A phenylalanine, set in a loop between a lysine and a proline, marks one edge of this site on fatty acid binding protein 10b (liver basic) from lampreys, the Petromyzontidae. The rest is a stretch of β-sheet with neighbouring loops and helix residues. The binder is a nanobody. Every structure and binding effect here is computed, and none is measured.

Target sequence: MAFNGKWKLISTDNYDEFMKICKFPDDVIAKGRDAVTETTIEQTGDKFVVKAVTNGKEVVNSFTLGQETSLTGTLGTSAKCIAVLEGGKLIYKVDKLTHTQEVKGDELIENVTAGNVTMIRKHKRVA

Starting nanobody: QVQLVESGGGLVQAGGSLRLSCAASGRTSSLFAMGWFRQAPGKEREFVAAIVLGNGYPYYADSVKGRFTISRDNAKNTVYLQMNSLKPEDTAVYYCAASSKSFVVVINPDSYNYWGQGTQVTVSS

Numbering runs sequentially along each chain, without an antibody scheme. At the start, the binder's CDR3 loop lies along a target strand, its S102, V104 and V106 pairing backbone to backbone with target K80, S78 and G76. CDR2 sits by target V59 and T72, and CDR1 by target S78 to K80. Each step makes substitutions in the best binder so far, called the template, and is compared with it.

Does G54N+V104T bring about stronger binding than the template's?

Prediction: No, binding weakens greatly. In CDR2, binder N54 hydrogen-bonds to target S70, which glycine only grazes. In CDR3, T104 keeps the backbone pairing with target S78 but loses valine's packing there. These small contact changes do not explain so large a drop, and neither substitution is tested alone.

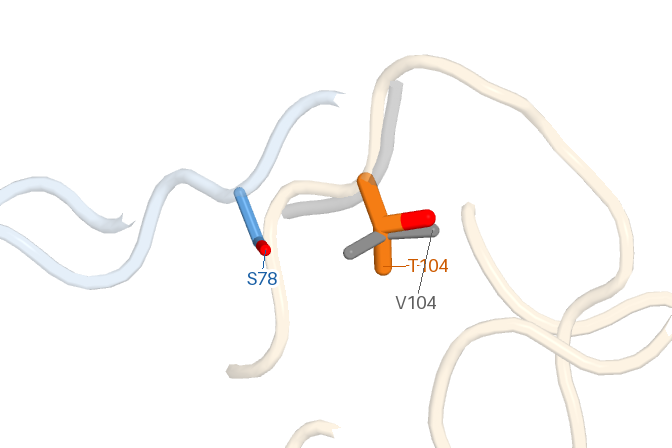
V104T beside target S78, with the old side chain gray, the new one orange and target residues blue. Each close-up shows one of several predicted models, with close polar atoms joined by dashes; the text goes by what most predictions agree on, which may be fewer bonds.

Would F32Y+V105E help or hurt the interaction with the target?

Prediction: Hurt, badly. In the template, binder F32 rests against target S78, A79 and K80, and binder V105 against target F24. The variant cannot be placed reliably, so its contacts are unknown. A charged glutamate is plausibly a poor partner for a nonpolar ring, though the tyrosine may contribute too.

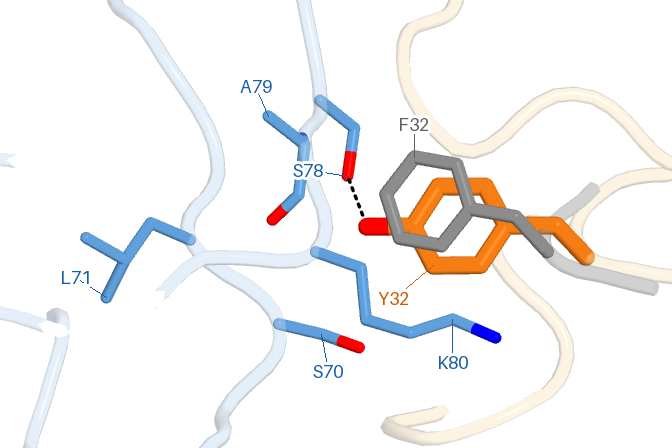
F32Y near target S70, S78, A79 and K80.

Does F32N+K101G sacrifice binding strength?

Prediction: No, strength is roughly preserved. Binder N32 trades the ring's broad packing for a hydrogen bond to target S78 and still touches target K80. Packing against S78 passes from binder V104 to V52. CDR3 position 101 has no lasting contact as lysine or glycine. Position 32 apparently can do without an aromatic ring, but with no gain the template stays.

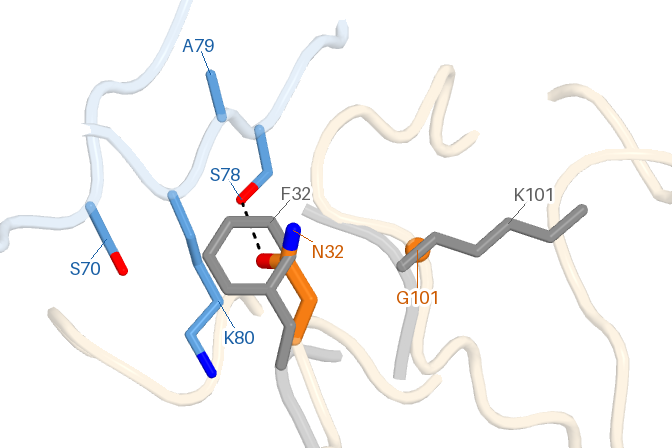
F32N+K101G, with target S70, S78, A79 and K80.

How would binding shift if the binder took on S30Q+S102Y?

Prediction: It would likely weaken. Binder Q30 gives up serine's faint contact with target K80. Y102 retains the backbone pairing with K80, but leans against target D95 where serine hydrogen-bonds to that residue's backbone. A small hydroxyl side chain may suit this end of the paired strand better than a bulky ring.

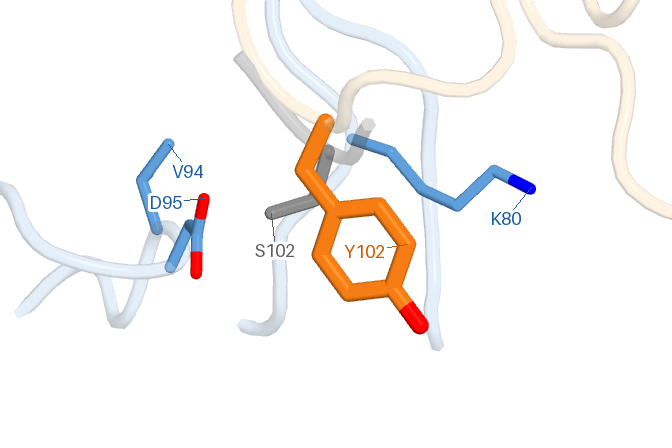
S102Y beside target K80, V94 and D95.

What is S30R+F32L+F103Y likely to do to binding?

Prediction: Likely diminish it sharply. Binder R30 brings a positive charge close to target K80, which serine merely brushes. L32 keeps the old ring's partners, and Y103 still lies against target T77 and L97, while binder Y59 loses its hydrogen bond to the T77 backbone. Charge repulsion or an extra hydroxyl beside leucine could be responsible, and this step cannot separate them.

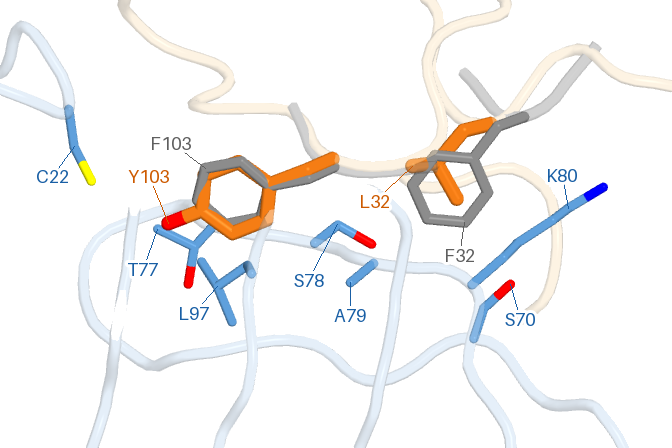
F103Y and F32L among target T77, S78, A79, K80 and L97.

Tighter or looser binding after F32Q+Y57F?

Prediction: Neither, really. Binder Q32 stays against target K80 and hydrogen-bonds to target S70, and binder V52 again replaces V104 in packing against target S78. In CDR2, F57 keeps tyrosine's contacts with target V59 and T72 and also reaches target K57. The tyrosine hydroxyl seems dispensable in this setting. The starting design remains the template.

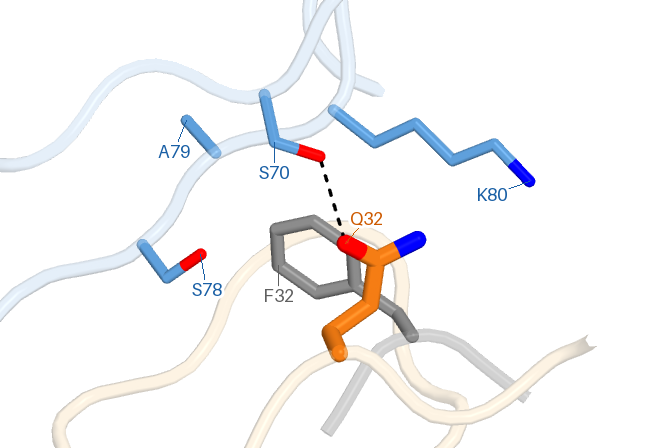
F32Q with target S70, S78, A79 and K80.

Does S29F+F32N+D110E bring about stronger binding than the template's?

Prediction: Yes, stronger binding results. Binder F29 grazes target K80, where serine has no steady contact. N32 replaces ring packing on target S78 with hydrogen bonding to its side chain and backbone, and still touches K80. In CDR3, the longer E110 keeps the salt bridge to target K23. F32N brings no gain when paired with K101G, so it cannot simply take the credit. All three substitutions enter the template.

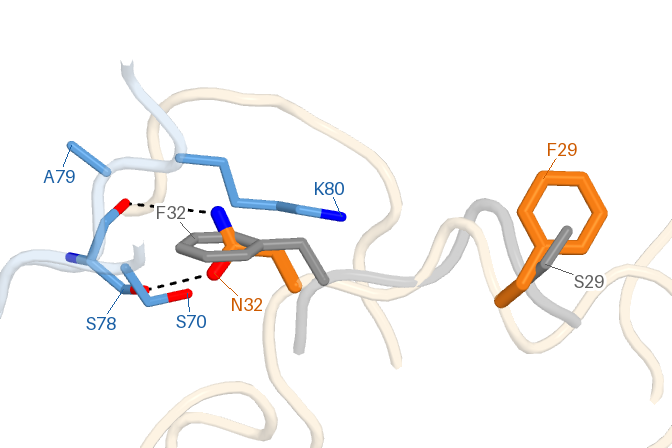
F32N and S29F, with target S70, S78, A79 and K80.

Would F103L+V104Q help or hurt the interaction?

Prediction: Hurt, by a wide margin. Binder L103 keeps target L97 and reaches target A79 and V94, but leaves the T77 that phenylalanine covers. Q104 retains its backbone pairing and adds hydrogen bonding to target S78, while binder N32 switches from S78 to K80. The new polar contacts may only displace existing ones, and leucine may fill the ring's space poorly.

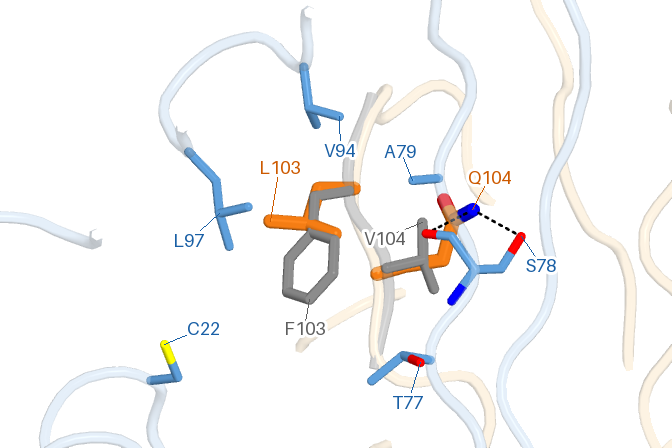
F103L+V104Q among target T77, S78, A79, V94 and L97.

Does K101S+N108S sacrifice binding strength?

Prediction: Yes, strength is sacrificed. Binder position 101 again makes no steady contact. Binder N108 hydrogen-bonds to the backbone of target K23, whereas the shorter serine hardly reaches that residue. Binder N32 also moves its hydrogen bonding from target S78 to K80, and binder F103 picks up target C22. The lost polar contacts may account for the decline.

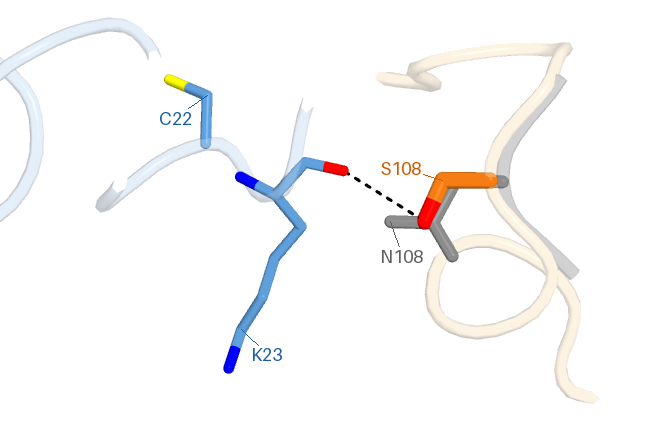
N108S beside target C22 and K23.

How would binding shift if the binder took on F103P+N108D?

Prediction: It would likely weaken a great deal. Binder P103 only skims target S78, A79 and D95, abandoning the ring's contacts with T77 and L97. Next door, binder S102 still hydrogen-bonds to target K80, but no longer backbone to backbone. Binder D108 rests against target P25 and loses asparagine's bond to the K23 backbone. Proline, small and ill-suited to a strand, plausibly disturbs both packing and pairing.

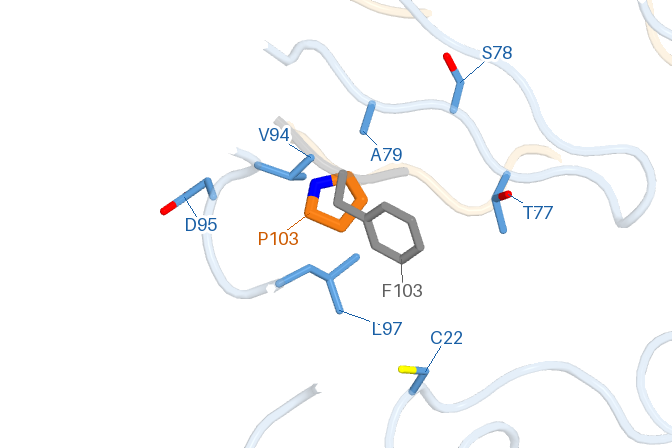
F103P with target T77, S78, A79, D95 and L97.

What is P58T+I107G likely to do to binding?

Prediction: Likely enhance it. In CDR2, proline makes no steady contact, whereas binder T58 hydrogen-bonds through its backbone to target K57. Binder Y59 gains packing on K57, and binder F103 on target A79. There are apparent costs: G107 gives up isoleucine's packing on target P25 and V28, binder N32 loosens from target S78 and K80, and binder D62 nears the like-charged target D27. Removing proline frees a backbone NH and glycine adds flexibility, so either may help the loops settle. Both are carried into the template.

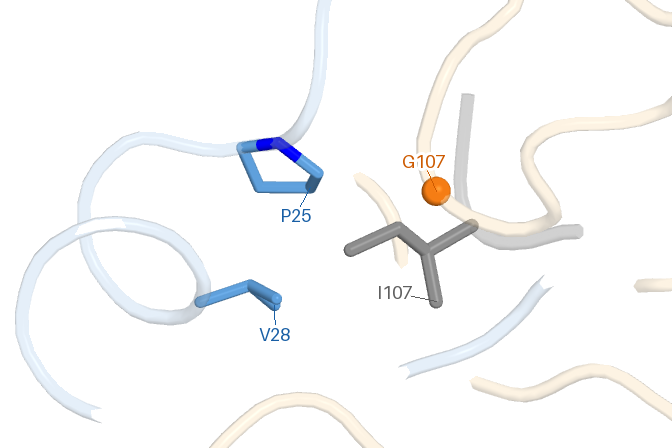
I107G beside target P25 and V28.

Tighter or looser binding after N32E+Y57R+V105L?

Prediction: Much looser. Binder E32 forms a salt bridge with target K80, which asparagine now only grazes. R57 keeps tyrosine's contacts with target V59, V60 and T72 and adds a hydrogen bond to T72, and L105 still meets target F24. However, binder N55 loses its bond to T72, binder T58 and Y59 let go of target K57, and binder K65 approaches that lysine's like charge. The CDR2 rearrangement may outweigh the new salt bridge.

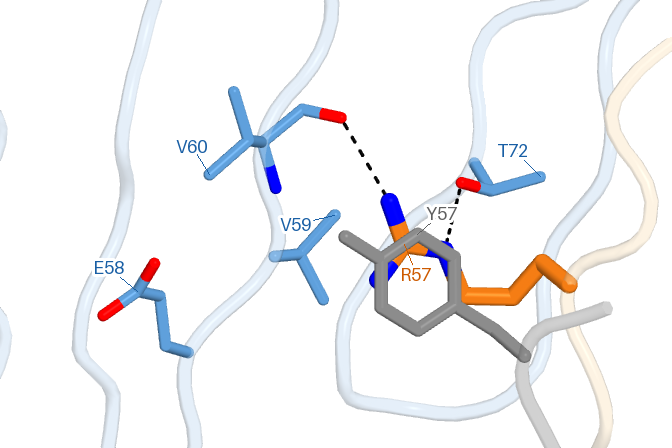
Y57R with target E58, V59, V60 and T72.

Does Y57F+G107S+N108Y bring about stronger binding than the template's?

Prediction: No, binding weakens greatly. Binder F57 still covers target V59 and T72 but loses the hydrogen bond that tyrosine makes to the target V60 backbone in this template. S107 lightly touches target P25 and V28. Y108 lies against target K23 as asparagine now does, but binder E110 loses its packing and salt bridge there. Since Y57F is tolerated earlier alongside F32Q, the disturbance at K23 may matter more, although the template has since changed.

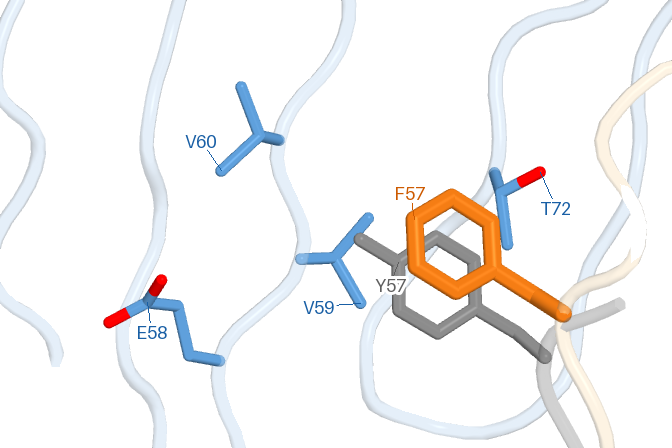
Y57F with target E58, V59, V60 and T72.

Would T58I+V105N help or hurt the interaction?

Prediction: Hurt, severely. Binder I58 preserves the backbone hydrogen bond to target K57. Binder N105 stays against target F24 and adds a hydrogen bond to the target K23 backbone, so the contacts alone do not explain the loss. An amide may pay heavily for shedding water beside a nonpolar ring, but the isoleucine cannot be ruled out.

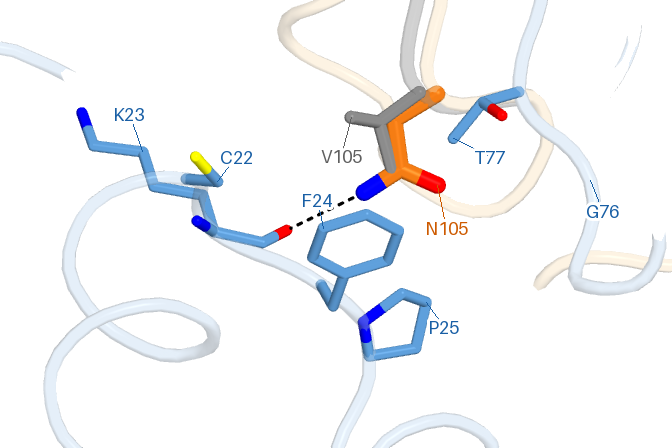
V105N among target C22, K23, F24 and P25.

Does N55T+Y57G+N108S sacrifice binding strength?

Prediction: Yes, strength is sacrificed. Binder T55 keeps the hydrogen bond to target T72 and adds packing there and on S70. S108 stays against target K23 and bonds to its backbone. G57, however, loses all of tyrosine's contacts with target V59, V60 and T72. Binder E110 also loses its salt bridge to K23, and binder F103 its contact with target A79. The missing ring and salt bridge are plausible causes.

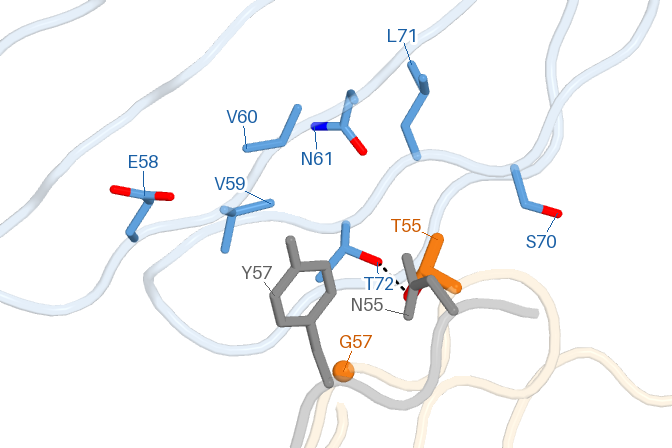
N55T and Y57G, with target V59, V60, S70 and T72.

How would binding shift if the binder took on V104P+V105D?

Prediction: It would likely weaken drastically. No dependable model of the complex emerges. In the template, binder V104 pairs with the backbone of target S78, and binder V105 rests against target F24. Proline lacks the NH used in strand pairing, and aspartate would put a charge beside the ring, so either could undo the fit.

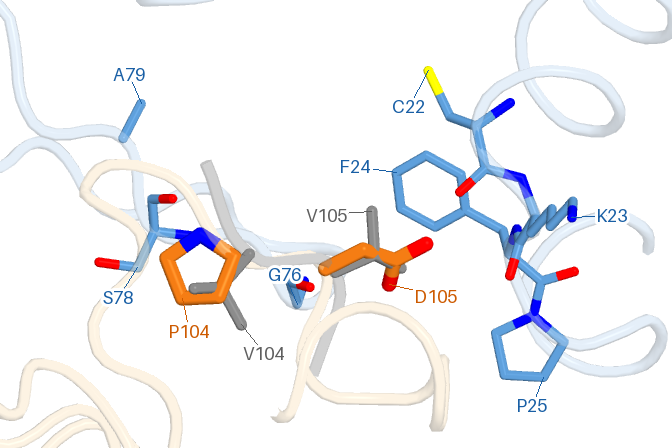
V104P+V105D laid onto the earlier design's pose, with target F24, G76 and S78.

What is G107N+N108G likely to do to binding?

Prediction: Likely diminish it greatly. Binder N107 presses on target P25, which glycine only brushes, while G108 gives up asparagine's packing on target K23. The whole binder shifts, and its F103 loses contact with target A79. Moving the glycine along may reshape CDR3 unfavorably.

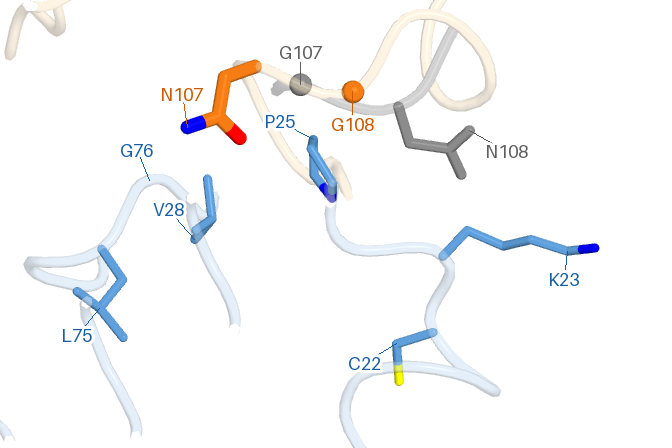
G107N+N108G beside target K23, P25 and V28.

The best design overall carries S29F+F32N+P58T+I107G+D110E. It is predicted to bind far better than the starting nanobody, with a confidently modelled interface.

Final nanobody: QVQLVESGGGLVQAGGSLRLSCAASGRTFSLNAMGWFRQAPGKEREFVAAIVLGNGYTYYADSVKGRFTISRDNAKNTVYLQMNSLKPEDTAVYYCAASSKSFVVVGNPESYNYWGQGTQVTVSS

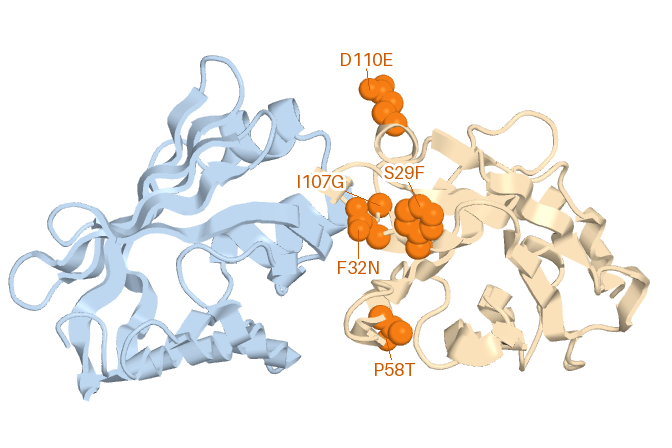
The final complex, with the target pale blue, the binder pale orange and side chains that differ from the start as orange spheres.

The predictions favor a binder whose CDR3 extends the target's sheet, with S102, V104 and V106 paired to target K80, S78 and G76. Along that strand they favor a small serine at 102, phenylalanine at 103 against target T77, A79 and L97, and valines at 104 and 105, the latter against target F24. Beyond it, they favor glycine at 107, asparagine at 108 and an acid at 110, the last two engaging target K23.

In CDR2, the favored arrangement has N55 hydrogen-bonded to target T72, an aromatic ring at 57 over target V59 and T72, a backbone bond from T58 to target K57, and Y59 against target K57, T72, L75 and G76. Binder position 32 is more forgiving and accepts an amide in place of its ring.

The predictions argue against proline in the paired strand, polar or charged side chains facing target F24, a positive charge beside target K80, and changes that pull the binder away from target K23 or K57. Added hydrogen bonds and salt bridges often fail to offset other losses. Because every step combines substitutions, each preference at a single position remains an inference.